# Interface replacements in a minibinder against an archaeal CYTH domain protein

An isoleucine in a surface loop marked the site on the target, a CYTH domain-containing protein from Archaea. Nearby strands supplied further nonpolar side chains, and acidic loop residues bordered them. All structures and binding outcomes described here were computed, and none has been tested by experiment.

Target sequence: MNIEIERRFFVNSLKFKDLIFEKSLQITQYYLDEYLYDDNILEINGQRITFGDTMFHQAKVWRLRKIADEFWLSGKSEKIDSIALEFEKKISENEYKEIKENLTVKPIKKTRHHWKNGEHLWEIDVFEEGLSPLIIAEIELENKDEDFEIPSWVEKEITNEKQWSNAQLFSKINP

Starting minibinder, 80 residues: SEELRREKLGEMLKLAAQFLAAGLITRAEYEAIAARLRAQAAAVRDDREIRELFNRFQREMGDLYMRIYPERQARGEIPQ

In silico complex, binder last:
């Protein structure tokens, strides 16, 4: 379990083209509608995933994610401003495939670019398919009131605009 | 093992520090939690006890977080 302090912004697509990224990752993610907790076991679409050390009942949403060659389950609490409680577990490819097999929904597909600016890492998500040409940048902070430089390619802050959350974007492509 | 004790204590202290950095607890509350965690981690006898301590702390902090959200909603700081 971890605290995430994250601020989110729209991106100027013209200025974005000139950036040099440290790396880029292909992300496919699904939001899961049905899950049960039983002690340290999370049951999703008939799959039982054991989390040896952690209870997950504080998560409000669960995501099934493929990030490059890695497979993850990610749980997230309700947000308080820029703050969320996050639960992450790396899973096997077989666990991913078995959970995915019973899904009838379309995933969010995006390319995540890592852009470093001093001590701050920006994650710039270029959304694909039905969400193209949306670009959203995220910066993860160590402190709620931490100052950071606003890059010239950053536009409107959307941190607390729920319509631009990944959960709402997922709902938009799965009406 | 000593390695697991140090690892889990480090993870718990990091989570408490994150709650402080997020403004979810005060400095005084953080210091009390950190002191308690160090004493509890020093008292564990094996890997089972350190894992039990870790799981209890994760639940404690998750429950604390879940209490803060309704309090802020009641004050009109987040939508109903």
């Amino acid at each position: 379990m971890n605290i995430e302090i994250e601020r989110r912004f729209f991106v100027n697509s013209l200025k974005f083209k000139d950036l040099i990224f440290e790396k880029s990752l292909q992300i496919t993610q699904y939001y899961l509608d049905e899950y049960l907790y039983d002690d340290n076991i999370l049951e999703i679409n008939g799959q039982r995933i054991t989390f040896g050390d952690t209870m997950f009942h504080q998560a409000k949403v669960w995501r099934l994610r493929k990030i490059a060659d890695e497979f993850w389950l990610s749980g997230k609490s309700e947000k308080i401003d820029s703050i969320a409680l996050e639960f992450e577990k790396k899973i096997s490819e077989n666990e991913y495939k078995e959970i995915k097999e019973n899904l009838t929904v379309k995933p969010i597909k995006k390319t995540r670019h890592h852009w470093k600016n001093g001590e701050h890492l920006w994650e710039i998500d270029v959304f694909e398919e039905g969400l193209s040409p949306l670009i959203i940048a995220e910066i993860e902070l160590e402190n709620k009131d931490e100052d950071f430089e606003i890059p010239s390619w950053v536009e409107k802050e959307i941190t607390n605009e729920k319509q631009w959350s990944n959960a709402q974007l997922f709902s938009k492509i799965n009406p | 093992s000593e390695e697991l004790r140090r690892e889990k204590l480090g993870e718990m202290l990091k989570l408490a520090a994150q709650f402080l950095a997020a403004g979810l607890i005060t400095r005084a509350e953080y210091e009390a939690i950190a002191a308690r965690l160090r004493a509890q981690a020093a008292a564990v006898r094996d890997d089972r006890e350190i894992r039990e301590l870790f799981n209890r702390f994760q639940r404690e902090m998750g429950d604390l977080y879940m209490r803060i959200y309704p309090e802020r909603q009641a004050r009109g700081e987040i939508p109903q």

The starting design met the target with two helices. In binder helix 1, Q18, F19 and A22 covered target I3, I5 and I83. In binder helix 3, Y65, I68, Y69 and R72 gathered around the loop isoleucine, target I80. Each variant was made from and compared with the baseline, the best design at that point.

## R51H and E77R

Per the predictions, R51H with E77R appeared to compromise binding. Binder R51, in helix 3, had made no lasting target contact, and loop residue E77 had only grazed target D81. The variant could not be placed reliably, and these sparse contacts did not explain the loss. The starting design remained the baseline.

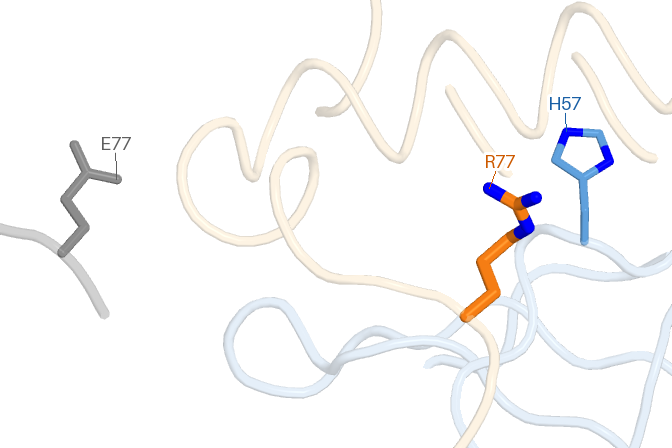
E77R near target H57, with the variant laid onto the earlier pose, the old side chain gray, the new one orange and the target blue. These views use one predicted model apiece and draw its polar contacts as dashes; some don't hold up in repeat predictions, and the text doesn't count them.

## F19Y and N55H

For the F19Y and N55H variant, binding was expected to be on par with the baseline's. Binder Y19 kept the ring contact with target I3 and reached L85. In helix 3, N55 had merely skirted target G52, D53 and T54, whereas H55 hydrogen-bonded to the G52 backbone. Binder Y65, however, lost contact with target A84. Neither replacement was kept.

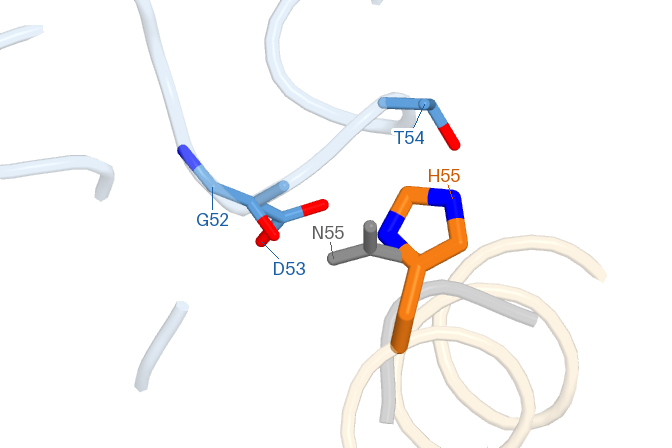
N55H beside target G52, D53 and T54.

## F19M and Q58K

Modelling suggested that F19M with Q58K severely hindered recognition of the target. Binder F19 had rested on target I3, and binder Q58 on target M1. No reliable arrangement emerged for the variant, which was discarded. Losing the flat ring or placing a charge near the target's amino terminus could each have contributed.

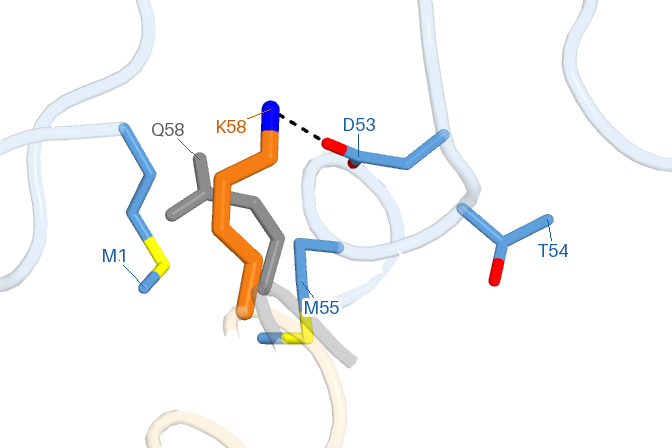
Binder Q58K with target M1, D53, T54 and M55.

## G62R and R72Q

In simulations of the complex, the G62R and R72Q variant was predicted to bind less favorably than the baseline. Binder G62 had lain just within reach of target M1 and L85, while R72 had contacted target I80 and formed a salt bridge with D81. The new contacts were uncertain, leaving both crowding at position 62 and loss of the charge pair plausible. The baseline stood.

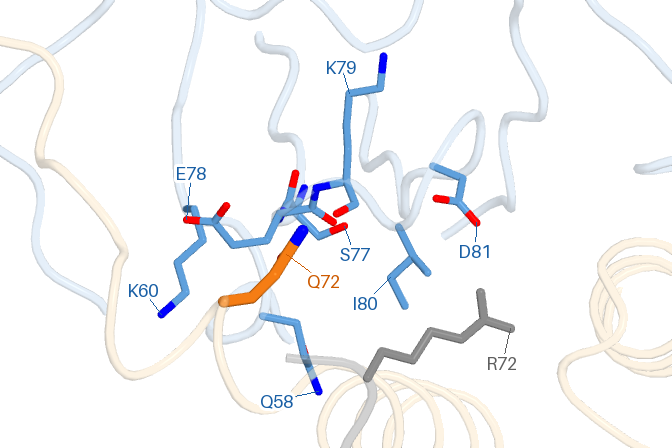
R72Q laid onto the earlier pose, near target E78, I80 and D81.

## F19W

The calculations indicated that F19W greatly compromised predicted binding. Binder F19 had lain against target I3, and the tryptophan variant had no dependable placement. Since tyrosine had been tolerated alongside N55H, the fused rings were probably too large or poorly shaped for this space. Phenylalanine was retained.

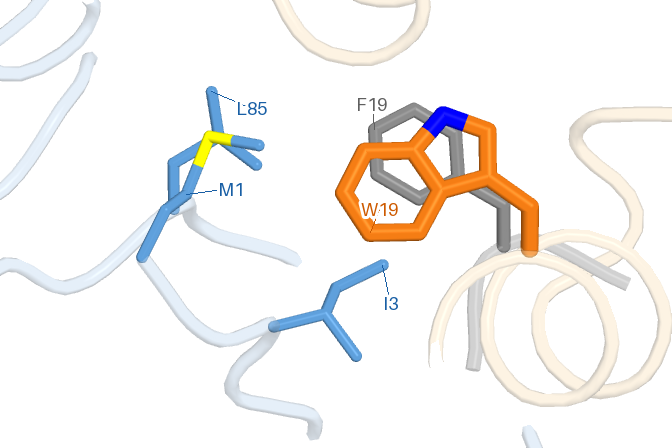
F19W among target M1, I3 and L85.

## N55D

With N55D, binding was expected to be weaker than the baseline's, and the replacement was dropped. Binder N55 had sat at the edge of the target segment containing D53. Although the variant's contacts were unresolved, aspartate adds negative charge with little change in size, so repulsion from target D53 was a reasonable inference.

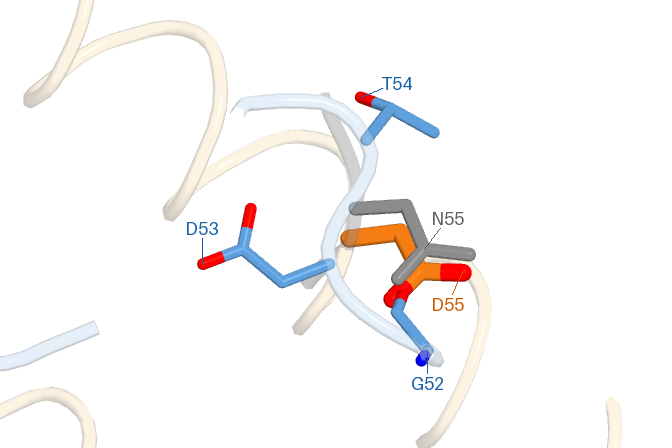
N55D next to target G52, D53 and T54.

## Q18S, F54N and Y69L

Our model suggested that Q18S, F54N and Y69L together enhanced recognition of the target. Binder S18 still touched target I3 but gave up glutamine's hydrogen bonds to target N2 and the I3 backbone. In helix 3, L69 covered target E78 and I80 as tyrosine had, and position 54 had no stable target contact before or after.

Elsewhere, binder F19 reached target L85, binder L24 met target I83, and binder Y65 added a hydrogen bond to the target I80 backbone. The binder may have settled more snugly on the nonpolar patch, though no single replacement could be credited. All three entered the baseline.

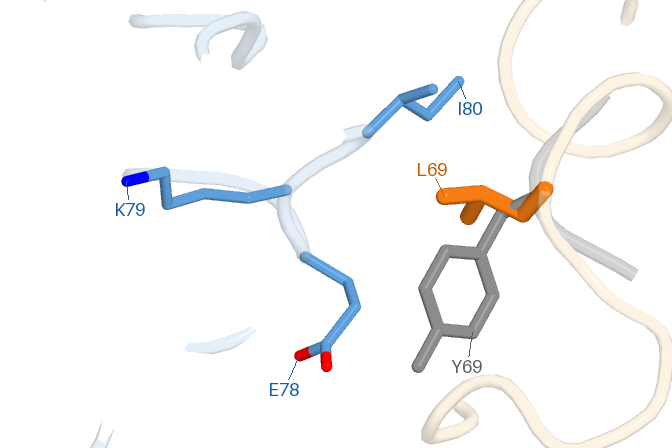
Y69L against target E78, K79 and I80.

## N55D on the S18, N54 and L69 background

In simulations, this N55D variant was predicted to bind far less favorably than the baseline and was rejected. Binder N55 now lay directly against target D53. The variant again lacked a reliable pose, but the larger penalty was consistent with like charges being brought closer together.

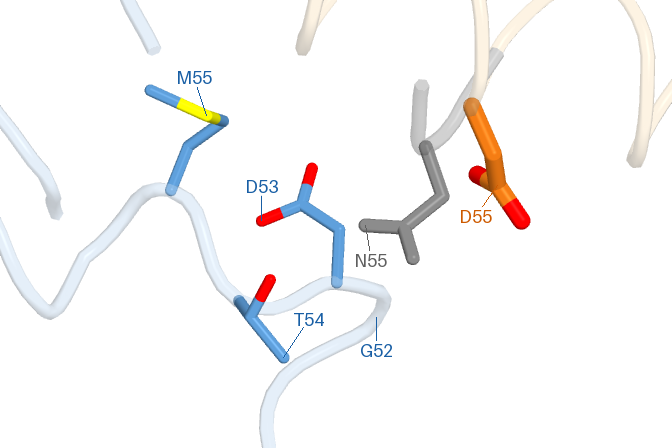
N55D with target G52, D53, T54 and M55.

## M61Y

Per the predictions, M61Y appeared to compromise binding severely. Binder M61, in helix 3, had only brushed target M1, and the tyrosine could not be located with confidence. A rigid ring may have fitted poorly where a flexible chain had sufficed. Methionine stayed.

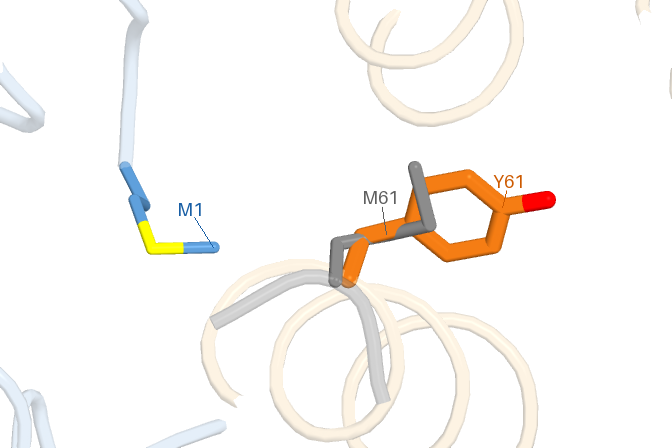
M61Y near target M1.

## R59K, M61F and Y65D

For the R59K, M61F and Y65D variant, expected binding was much weaker than the baseline's. Binder R59 and M61 had made only glancing contacts. Binder Y65 had leaned on target I80 and L85 and hydrogen-bonded to S77 and the backbones of E78, I80 and I83. Burying a carboxylate there was a likely cost, but the pose was uncertain and the replacements were not separated. None was kept.

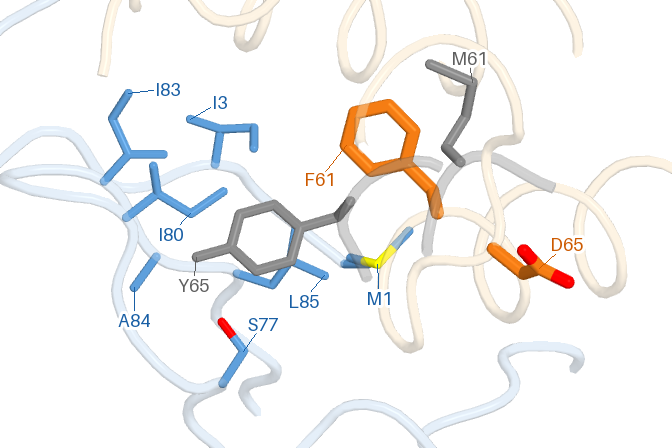
Y65D and M61F laid onto the earlier pose, among target M1, I3, S77, I80 and L85.

## A22K and N55S

Modelling suggested that A22K with N55S strongly hindered recognition. The methyl group of binder A22 had nestled against target I5 and I83, a setting that probably suited a long, charged lysine poorly. Serine might also have weakened the contact of binder position 55 with target D53. No trustworthy pose distinguished these possibilities, and both replacements were dropped.

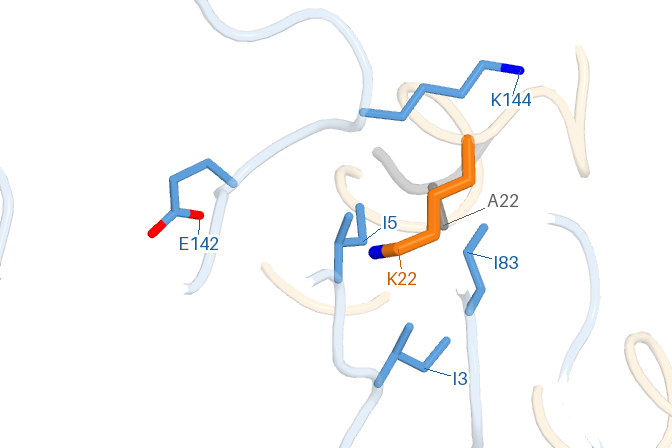
A22K near target I3, I5, I83, E142 and K144.

## A21E and L24Y

The simulated A21E and L24Y variant was predicted to bind far less favorably than the baseline. Binder A21 had touched target N143 and shared a backbone hydrogen bond with K144, while binder loop residue L24 had met target I83. With the new contacts undefined, repulsion from target E142 and crowding by tyrosine remained conjectures. The baseline was unchanged.

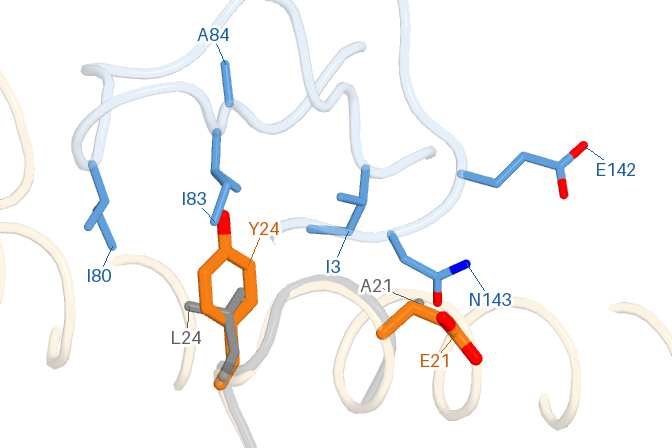
A21E and L24Y laid onto the earlier pose, near target I80, I83, E142 and N143.

## A21V, R59E and A74K

The calculations indicated that A21V, R59E and A74K together compromised predicted binding. Binder V21 preserved alanine's contacts with target N143 and K144. Binder E59 still grazed target M55 but no longer target Q58, and position 74 in helix 3 remained without a steady partner. These small differences did not explain the decline, and the variant was set aside.

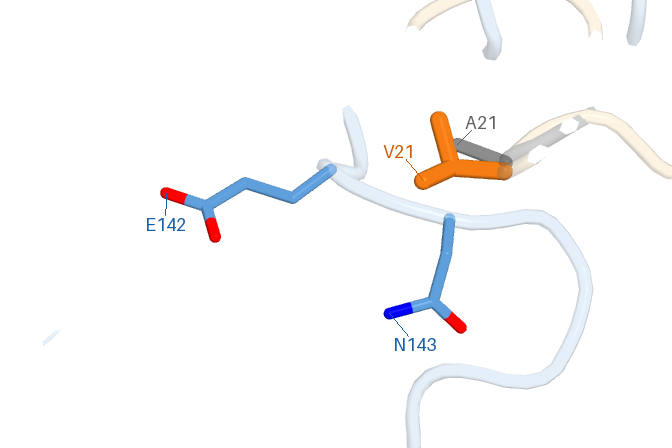
A21V beside target E142 and N143.

## L15K and A21L

With L15K and A21L, both in helix 1, binding was expected to be much weaker than the baseline's. Binder L15 had lightly touched target M1, and A21 had sat against the target loop at N143 and K144. The variant could not be positioned reliably and was discarded. Charge at position 15 or bulk at position 21 may have disturbed the helix's approach.

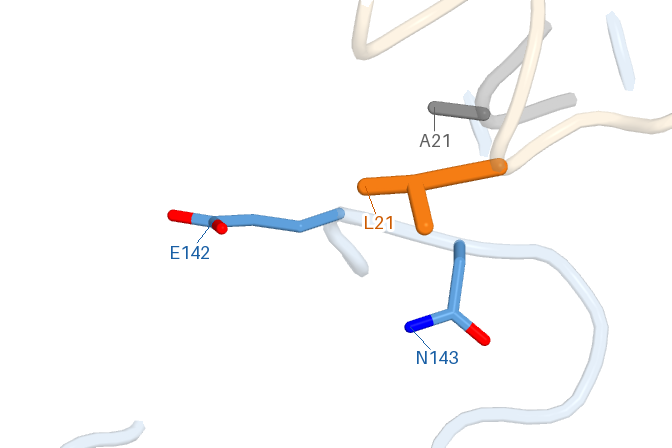
A21L beside target E142 and N143.

## S18Q and A21G

Our model suggested that S18Q with A21G enhanced recognition of the target. The restored binder Q18 regained contact with target N2 and its hydrogen bond to the I3 backbone. Binder G21 gave up contact with target N143 but kept the backbone bond to K144, which needs no side chain. Binder I78 also reached target I80, while binder L24 left target I83. The recovered hydrogen bond, reduced bulk or both may have helped, and both replacements were carried forward.

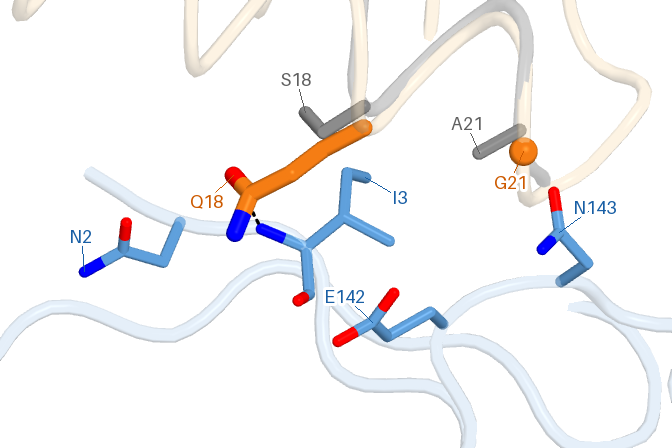
A21G and S18Q with target N2, I3, E142 and N143.

## P70R

In simulations of the complex, the P70R variant was predicted to bind more favorably than the baseline and took its place. Neither residue made a persistent target contact, although binder Y65 regained contact with target A84. Proline lacks the backbone amide hydrogen that helices use for hydrogen bonding, so its removal may have helped helix 3 present its neighboring side chains.

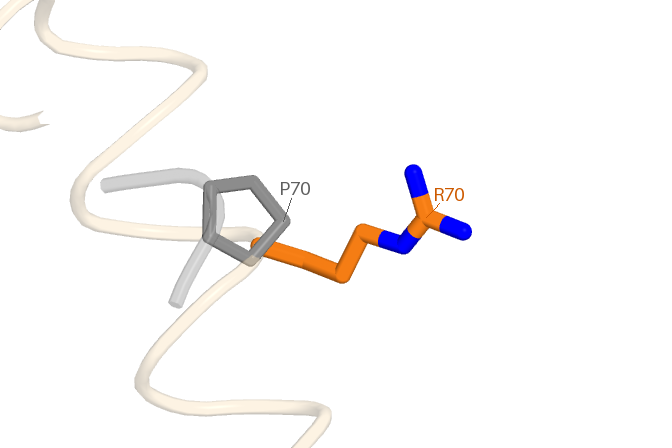
P70R, with no target residue close enough to be drawn.

## Q18Y, N55H and Y65F

Per the predictions, Q18Y, N55H and Y65F together appeared to compromise binding greatly. Binder Y18 touched target I3 and E142 but lost the N2 contact and the bond to the I3 backbone. Binder H55 stayed marginal to target G52 and D53. Binder F65 kept its nonpolar contacts and added target I83 while losing tyrosine's hydrogen bonds, and binder L24 reached target I80. This variant alone could not assign the loss, and it was not adopted.

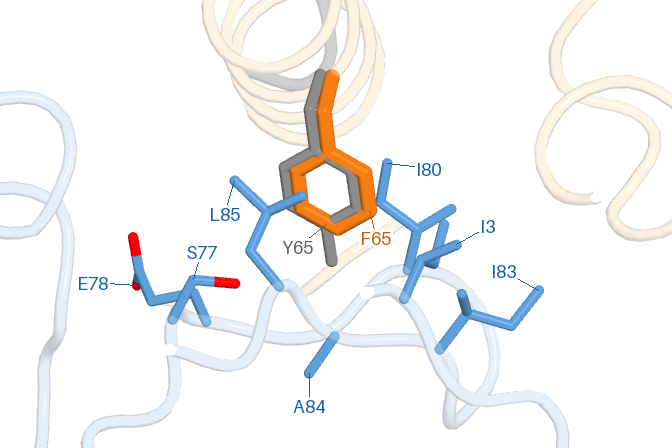
Y65F among target I3, S77, E78, I80, I83, A84 and L85.

## Y65F

For Y65F alone, binding was expected to be on par with the baseline's, and tyrosine was retained. Binder F65 again lost the hydrogen bonds to target S77 and the nearby backbone, while contacting target I3, I80, I83, A84 and L85. Ring packing therefore seemed to matter more than the hydroxyl, whose bonds may only repay the cost of leaving water. By inference, the preceding loss involved Q18Y or N55H, with Q18Y likelier because H55 had been tolerated alongside F19Y.

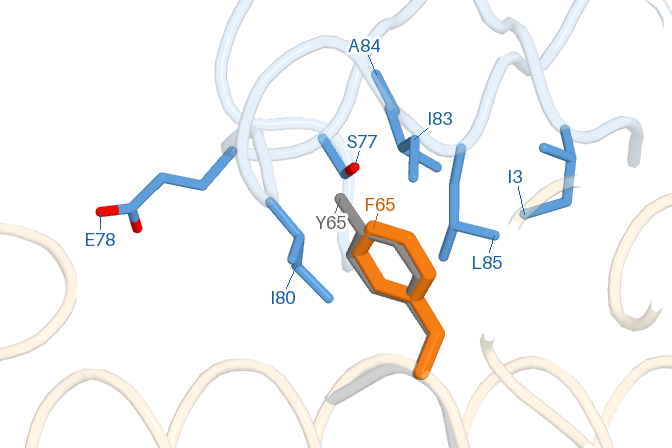
Y65F with target I3, S77, I80, I83 and L85.

## The final design and what the target favored

The best design was the baseline established by P70R, and its predicted binding was far better than the starting design's. It carried A21G, F54N, Y69L and P70R, with position 18 returned to glutamine, and its interface was modelled with confidence.

Final sequence: SEELRREKLGEMLKLAAQFLGAGLITRAEYEAIAARLRAQAAAVRDDREIRELNNRFQREMGDLYMRILRERQARGEIPQ

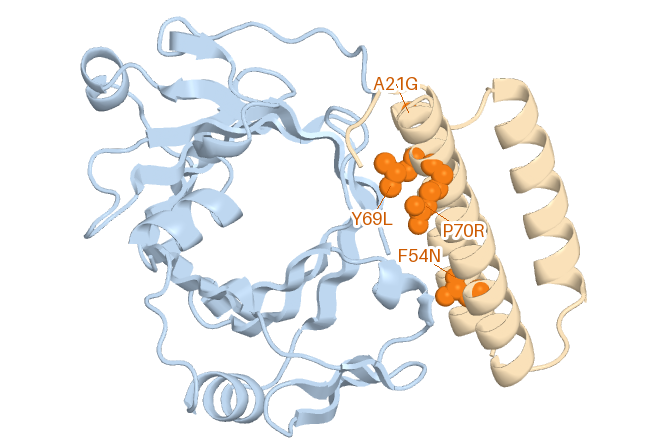
The whole final complex, with the target pale blue, the binder pale orange and side chains that differ from the start as orange spheres.

The predictions favored well-fitted nonpolar cover for target I3, I5, I80, I83 and L85. On the binder, that meant tyrosine or phenylalanine at 65, a ring of similar size at 19 and alanine at 22. Binder I68, L69, R72 and I78 surrounded target I80, with R72 also pairing with target D81. Glutamine at binder position 18 and glycine at 21, favored as a pair, hydrogen-bonded to the target backbone, and arginine was preferred to proline at 70.

The clearest predicted liabilities in the binder were tryptophan at 19, tyrosine at 61 and aspartate at 55, beside target D53. On weaker evidence from combined replacements, the predictions also favored avoiding tyrosine at 18, large or charged side chains at 21 and 22, and aspartate at 65.